# Mutational analysis of a nanobody designed against a bacteriocin immunity protein

This site on a bacteriocin immunity protein posed a mixed chemical problem: its aromatic and aliphatic side chains lay among many aspartates and glutamates. A binder had to cover nonpolar surface while leaving those carboxylates either hydrated or paired with polar partners.

Target sequence: MITLSGKDLIELLDFISPDRESDPEQLETEVSVIKMDKTFASGEGDIRPPGVYAYLTEYPDEGLYGPLGSAE

Starting nanobody (VHH) sequence: QVQLVESGGGLVQAGDSLRLSCAASGRDFSNYAMAWFRQAPGKEREFVAAISMSGRTAYYADSVRGRFTISKDNAKNTVNLRMNSLKSEDTAIYYCAARQGGYVRRSVKPSSYDYWGQGTQVTVSS

Structure prediction before any mutation:
Amino acid sequence: MITLSGKDLIELLDFISPDRESDPEQLETEVSVIKMDKTFASGEGDIRPPGVYAYLTEYPDEGLYGPLGSAE
Amino acid sequence: QVQLVESGGGLVQAGDSLRLSCAASGRDFSNYAMAWFRQAPGKEREFVAAISMSGRTAYYADSVRGRFTISKDNAKNTVNLRMNSLKSEDTAIYYCAARQGGYVRRSVKPSSYDYWGQGTQVTVSS
């Protein structure tokens, strides 16, 4: 189970549609959300903490965004 | 809230290679897609290359494809541009740029990027 706040939903919206004002088609982008229970390696030498992460469903190789709730 | 500083520019001869670096400071570098743009005198800033948050997906302007390679090191908070077979037409100020999120293939305009370095000059003489 993944529980998200309204702030998390806004953060996801900004992730999938950073240019939505000039390119509203970005709002049609599918996002996949996963929960990582332990520290993990997400790339060459890149260690990430536990948390809820997201990726673009059509472009998973572009990477994982997160953890949610860590942005100021 | 990422700060970007470019380095590695200089004067080189046509046919030479050069490697530009962009050091990023701030948090959550892994959440940023990165790009290089360039601006020649009297011209608008033009897209050169972009790389995804993971560093695994890259996109290039047609004018540099096959000659330039962008790479990203999330552990060292750096982005690099290796430029081979340089031409006089490559003379420009090169800028590192960043944004959160992942649409690199559609992010070819300067307005797609929120954070910019101050630039590094590359001059290619014949």

All structures and binding effects described here were computed and still await experimental testing. Numbering is sequential along each chain and follows no antibody scheme, and residues belong to the nanobody unless identified as the target's. Each mutant was made from, and compared with, the best design up to that point, called the incumbent.

## 1. S to K at position 52

Changing S to K at position 52, in CDR2, was predicted to weaken binding. The serine had rested against target E62, whereas the mutant could not be placed reliably. Although lysine complements glutamate in charge, it may have been too long for this space.

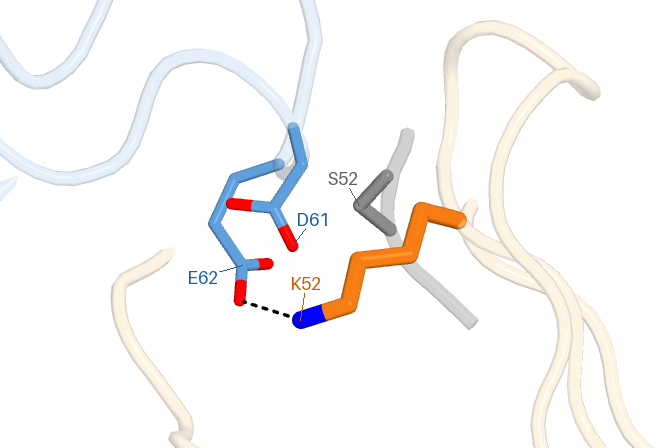
S to K at position 52, with the old side chain in gray, the new one in orange, and target D61 and E62 in blue. These views use one predicted model apiece and draw its polar contacts as dashes; the text follows the consensus of the predictions, so the two can differ.

## 2. T to R at position 57 and R to Y at position 106

The mutant combining T to R at position 57 (CDR2) with R to Y at position 106 (CDR3) scored below the incumbent. T57 had only grazed target D61 and E62, while R106 had formed a salt bridge with target E25, which tyrosine cannot do. No dependable binding geometry emerged, and neither mutation could be singled out.

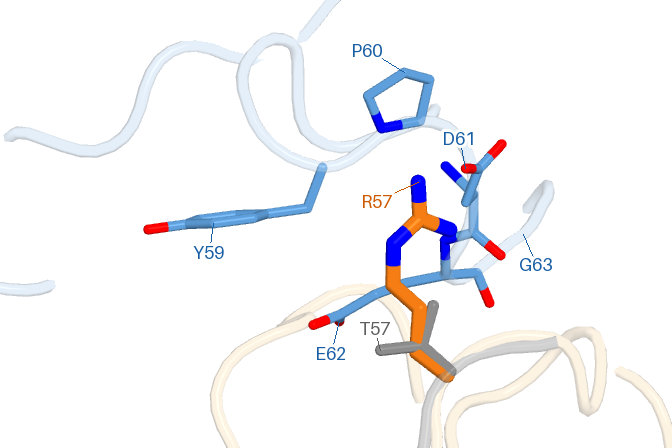
T to R at position 57, overlaid on the incumbent's pose beside target Y59 through G63.

## 3. M to H at position 53 and S to R at position 54

Predicted affinity was lower with M to H at position 53 and S to R at position 54, both in CDR2. M53 had nestled against target F15, G63, L64 and Y65, S54 had hydrogen-bonded to the backbone of target D61, and both had paired backbone to backbone with target E62. The mutant's placement was uncertain, but either a polar ring or a bulky cation might have disturbed this fit.

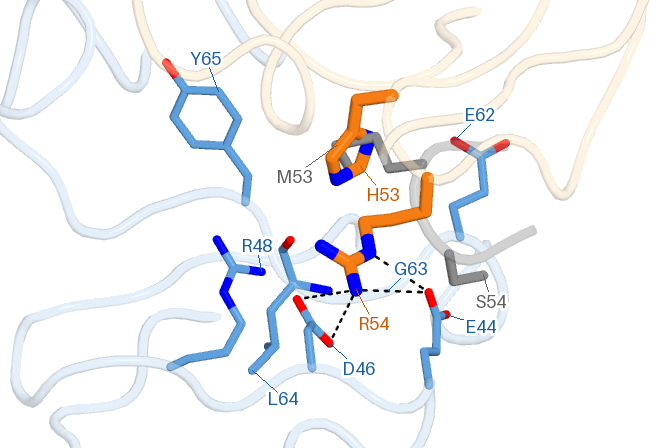
M to H at position 53 and S to R at position 54, with target E44, D46, R48 and E62 through Y65.

## 4. M to A at position 53 and S to G at position 54

Together, M to A at position 53 and S to G at position 54 were predicted to be strongly deleterious. They removed most of the side chain lying against target F15 and Y65, along with the hydroxyl bonded to target D61. No reliable complex was obtained, so lost packing and a looser CDR2 both remained possible causes.

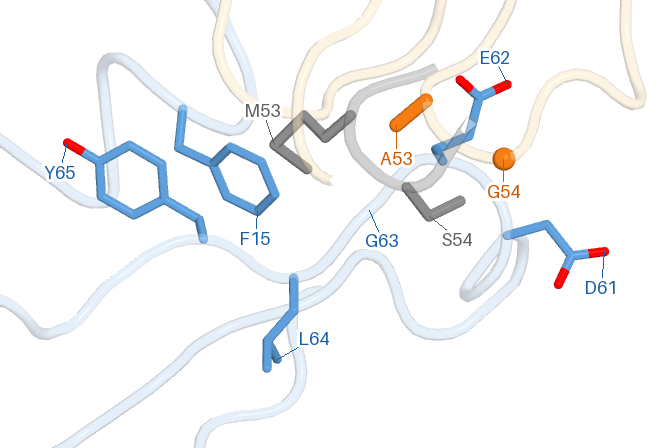
M to A at position 53 and S to G at position 54, with target F15 and D61 through Y65.

## 5. G to D at position 101

A much weaker binder was expected from G to D at position 101, in CDR3. The glycine had lightly touched target F15, and the mutant had no well-defined orientation. An added side chain may have crowded the loop, perhaps compounded by repulsion from target D14 and D19.

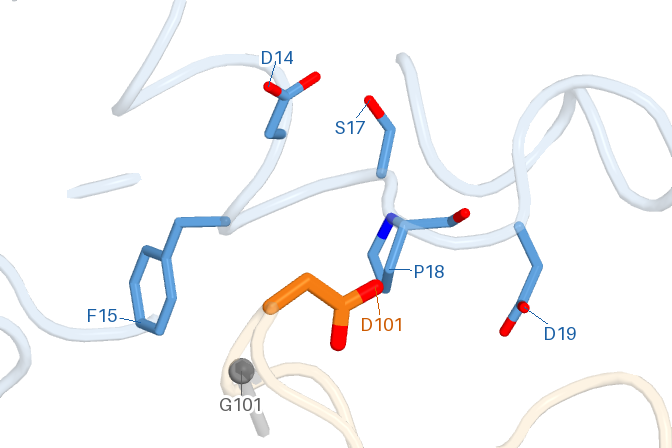
G to D at position 101, overlaid on the incumbent's pose near target D14, F15, P18 and D19.

## 6. R to H at position 106

The mutation R to H at position 106 was predicted to be neutral. A salt bridge from CDR3 to target E25 gave way to faint contact with target D23, and R27 lost its hydrogen bond to the backbone of target S70. The bridge thus appeared dispensable, as ion pairs competing with water often are.

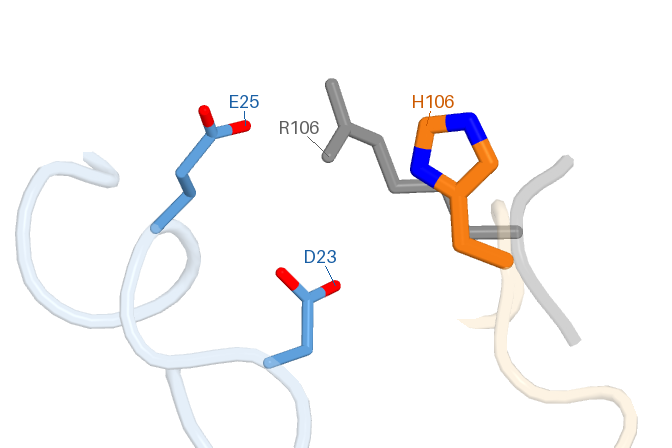
R to H at position 106, with target D23 and E25.

## 7. D to E at position 28

With D to E at position 28, in CDR1, the mutant scored about level with the incumbent. Aspartate had skimmed target S70, whereas the longer glutamate reached target R48 and formed a salt bridge. Loss of the bond between R27 and the backbone of target S70 may have offset this gain.

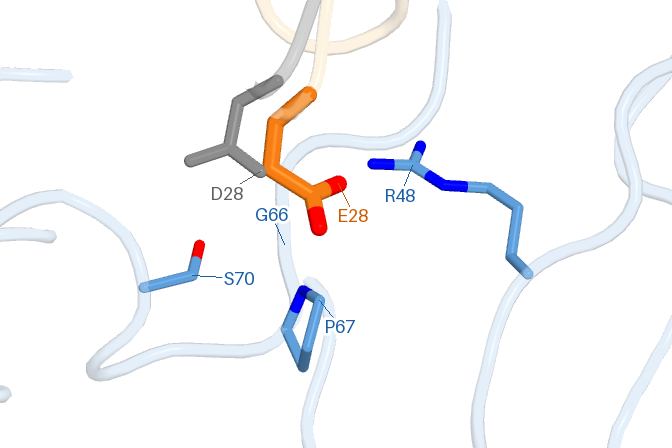
D to E at position 28, with target R48 and S70.

## 8. R to Y at position 56 and S to K at position 111

Predicted affinity was essentially unchanged by R to Y at position 56 (CDR2) with S to K at position 111 (CDR3). Position 56 went from brushing target P60 and D61 to brushing target G43, E44 and D61, while position 111 exchanged target D19 for target S22. All these contacts were marginal, which probably explained the tolerance. The starting design remained the incumbent.

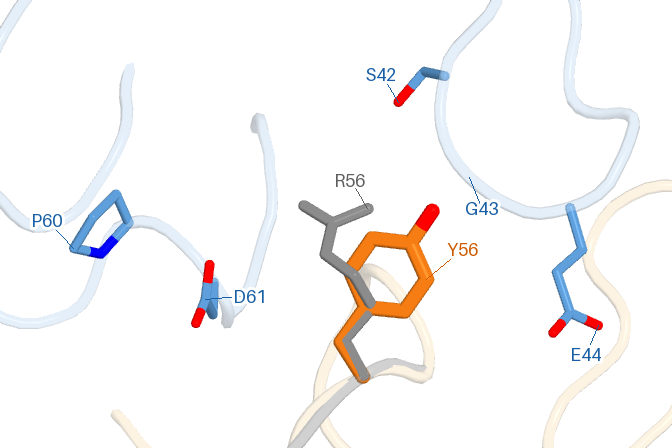
R to Y at position 56, with target G43, E44, P60 and D61.

## 9. V to I at position 104 and S to N at position 107

The CDR3 mutations V to I at position 104 and S to N at position 107 were predicted to strengthen binding, and this mutant became the incumbent. Valine had scarcely reached target E62, but I104 lay against it and hydrogen-bonded to it through the nanobody backbone. N107 grazed target D19, where serine had lacked a steady partner. R106 also traded its salt bridge with target E25 for a hydrogen bond to target T29. Closer seating on target E62 may have helped, although the mutations were not tested separately.

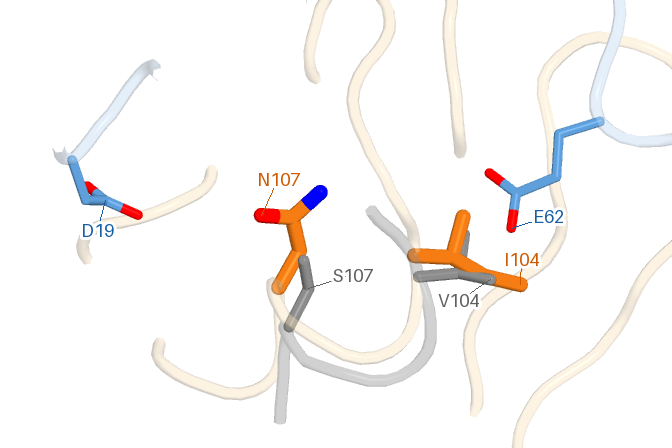
V to I at position 104 and S to N at position 107, with target D19 and E62.

## 10. M to A at position 53

On its own, M to A at position 53 was predicted to weaken binding greatly. A methyl group could hardly replace methionine against target F15, G63, L64 and Y65, and no trustworthy pose was found. Because alanine retains the backbone groups that bonded to target E62, the result pointed to side-chain packing as the missing contribution.

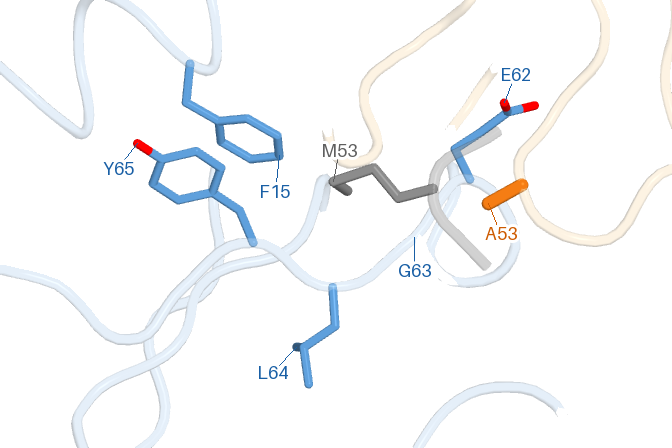
M to A at position 53, with target F15 and E62 through Y65.

## 11. S to L at position 54 and Y to I at position 103

Pairing S to L at position 54 (CDR2) with Y to I at position 103 (CDR3) was predicted to be deleterious. L54 kept the backbone pairing with target E62 and leaned on target D61, but lacked serine's side-chain bonds to their backbones. Position 103 gave up packing against target Y59 and gained a backbone hydrogen bond to target E62. The nanobody shifted, and R56 formed a salt bridge with target D61. The new contacts apparently did not repay the loss of the hydroxyl, the ring, or both.

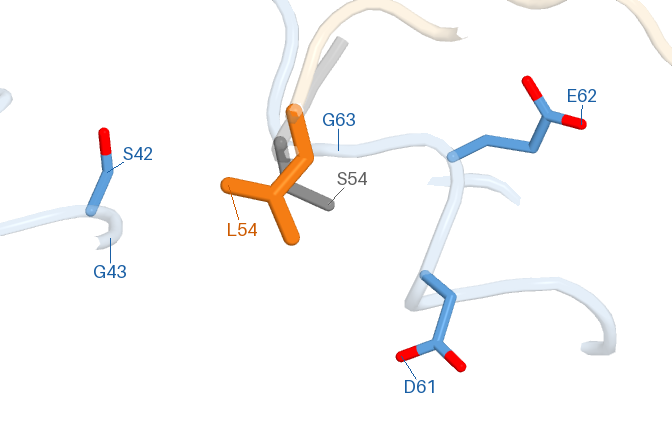
S to L at position 54, with target S42, G43, D61 and E62.

## 12. G to K at position 102 and R to P at position 106

The CDR3 mutant carrying G to K at position 102 and R to P at position 106 scored far below the incumbent. G102 had sat just within reach of target F15, L56 and E62, while R106 had lain against target Q26 and hydrogen-bonded to target T29. The new arrangement was unresolved. Crowding by lysine or backbone restriction by proline could each have distorted the loop.

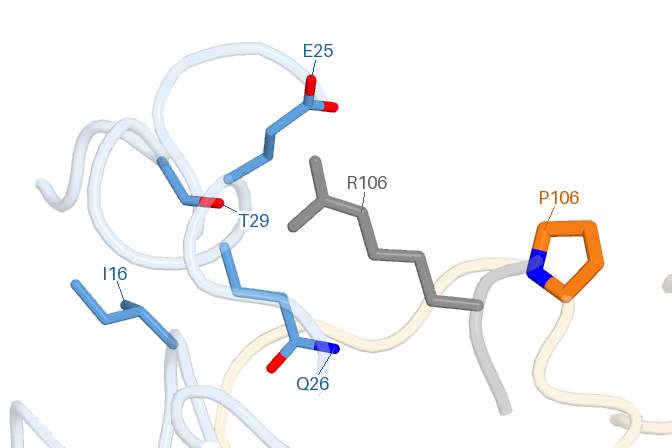
R to P at position 106, overlaid on the incumbent's pose near target I16, E25, Q26 and T29.

## 13. S to G at position 54 and I to S at position 104

Binding was predicted to change little with S to G at position 54 and I to S at position 104. Both positions kept their backbone hydrogen bonds to target E62. G54 lacked the former hydroxyl bonds, while S104 replaced packing against that glutamate with a side-chain hydrogen bond. Among other adjustments, S52 bonded to the backbone of target D61, possibly standing in for S54. Neither original side chain therefore seemed indispensable.

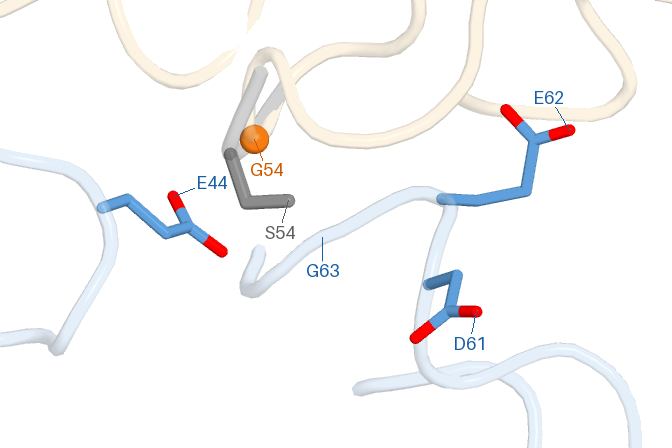
S to G at position 54, with target E44, D61, E62 and G63.

## 14. R to G at position 99

The CDR3 mutation R to G at position 99 was predicted to be neutral. Arginine had rested on target P18, whereas glycine made no lasting contact, and Q100 no longer packed against target Y65. The loop may have compensated, since G102 paired with the backbone of target F15, Y103 met target E62, and S111 hydrogen-bonded to target D19.

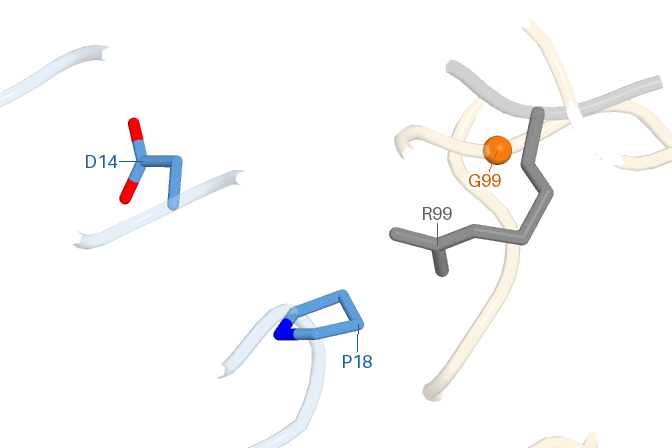
R to G at position 99, with target D14 and P18.

## 15. S to T at position 30

The mutant with S to T at position 30, in CDR1, was expected to be a weaker binder. Serine had hydrogen-bonded to target D46, but threonine made only glancing contact with target D46 and R48. Its extra methyl may have misdirected the hydroxyl. M53 also lost its packing against target L64, and new salt bridges from R99 to target D19 and from R106 to target D23 apparently did not compensate.

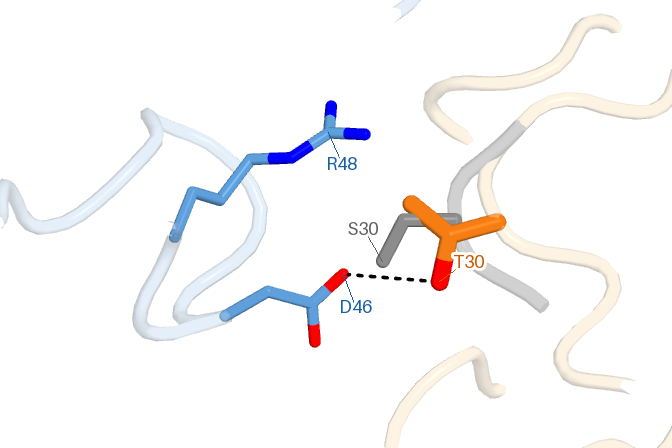
S to T at position 30, with target D46 and R48.

## 16. M to A at position 53 and I to V at position 104

Predicted affinity was much lower when M to A at position 53 accompanied the reversion I to V at position 104. These mutations shortened the side chains lying against the target's F15 and Y65 patch and its E62, respectively, and the mutant could not be positioned with confidence. The alanine mutation had already produced a large drop alone and probably sufficed here.

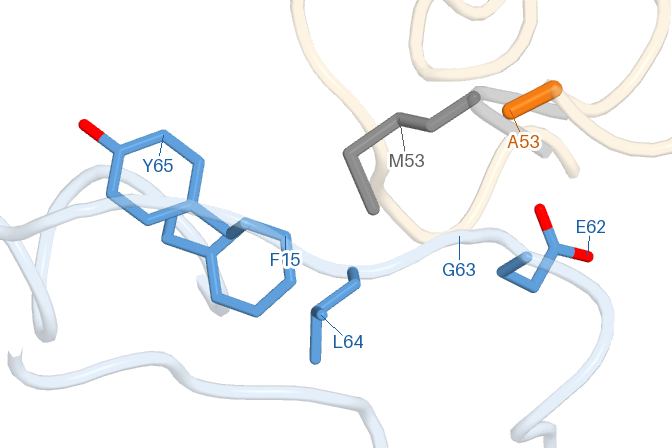
M to A at position 53, beside target F15, E62, L64 and Y65.

## 17. S to G at position 112

The CDR3 mutation S to G at position 112 was predicted to be strongly beneficial, and this mutant became the incumbent. Direct contacts did not explain the gain, as serine had merely brushed target D19 and glycine brushed target P18 and D19. Elsewhere, G102 gained backbone pairing with target F15, Y103 packed against target E62, and R106 formed a salt bridge with target D23, while R99 released target P18 and R106 released target T29. Glycine's conformational freedom may have let the loop settle better, although the same G102 and Y103 contacts had brought no net benefit in mutant 14.

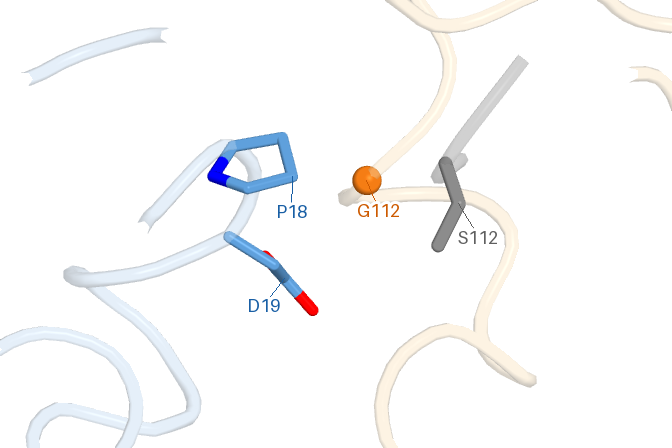
S to G at position 112, with target P18 and D19.

## 18. G to P at position 112

With G to P at position 112, the mutant scored far below the incumbent. Proline pressed against target D19, which glycine had only skimmed, but hydrogen bonds were lost from S54, R56 and R106 to target E62, D61 and Q26, respectively. The preference for glycine over both serine and proline suggested that backbone freedom mattered more here than local contact.

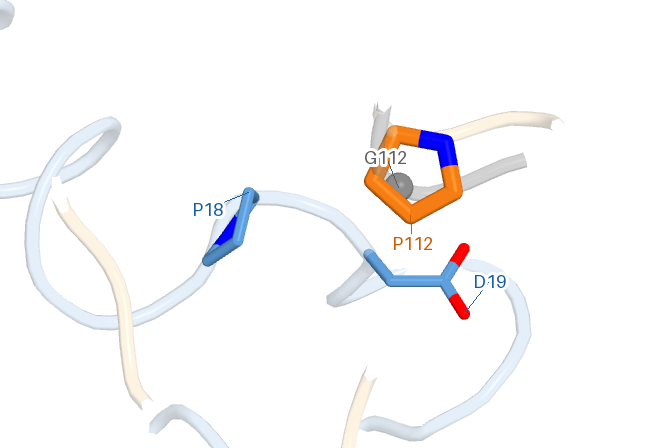
G to P at position 112, with target P18 and D19.

## 19. Q to L at position 100 and G to R at position 101

Combining Q to L at position 100 with G to R at position 101, both in CDR3, was predicted to weaken binding sharply. Leucine preserved glutamine's packing against target Y65. Arginine, unlike the barely engaged glycine, lay across target D14, F15 and P18 and formed a salt bridge with that aspartate. However, S54, R56 and G102 lost their hydrogen bonds to the backbones of target E62, D61 and F15, respectively. Taken with mutant 5, this suggested that a side chain of either charge fitted poorly at position 101, although leucine may have contributed.

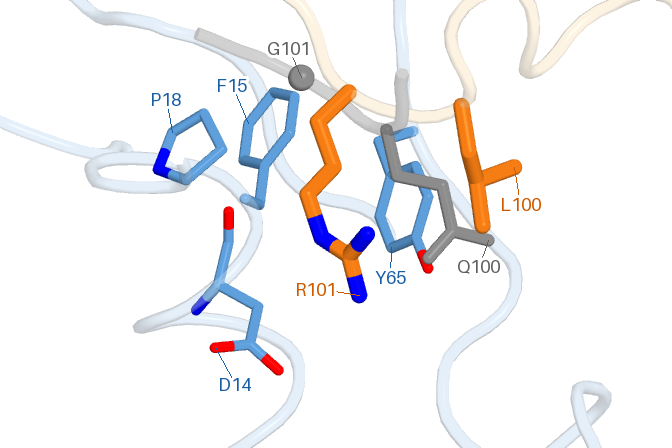
Q to L at position 100 and G to R at position 101, with target D14, F15, P18 and Y65.

## Final design and preferences of the site

Mutant 17 was the best design overall, carrying V to I at position 104, S to N at position 107 and S to G at position 112. It scored far above the starting nanobody, and its interface was predicted with moderate confidence.

Final sequence: QVQLVESGGGLVQAGDSLRLSCAASGRDFSNYAMAWFRQAPGKEREFVAAISMSGRTAYYADSVRGRFTISKDNAKNTVNLRMNSLKSEDTAIYYCAARQGGYIRRNVKPSGYDYWGQGTQVTVSS

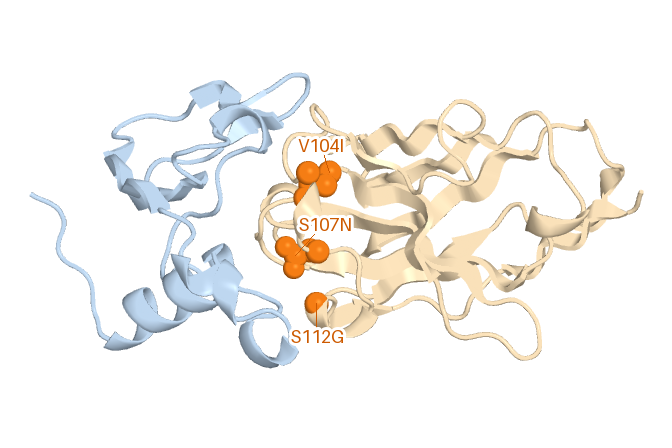
The final complex, with the target in pale blue, the nanobody in pale orange, and side chains that differ from the start as orange spheres.

The predictions favored a long, flexible, nonpolar side chain at position 53, where methionine covered target F15, G63, L64 and Y65. Beside it they favored small residues at positions 52 and 54, with backbone pairing to target E62. In CDR1, serine was preferred at position 30 for bonding to target D46, while the unmutated N31 engaged target R48, Y65 and G66.

In CDR3, the favored design kept glycine at positions 101, 102 and 112, placed Y103 against target Y59, and combined I104 at target E62 with N107 hydrogen-bonded to target Q26. Positions 28, 56, 99, 106 and 111 tolerated at least some change, and added salt bridges did not reliably raise predicted affinity despite the acidic surface. The predictions argued against truncating M53, crowding its neighbors, branching at position 30, adding a charged side chain at position 101 or stiffening position 112.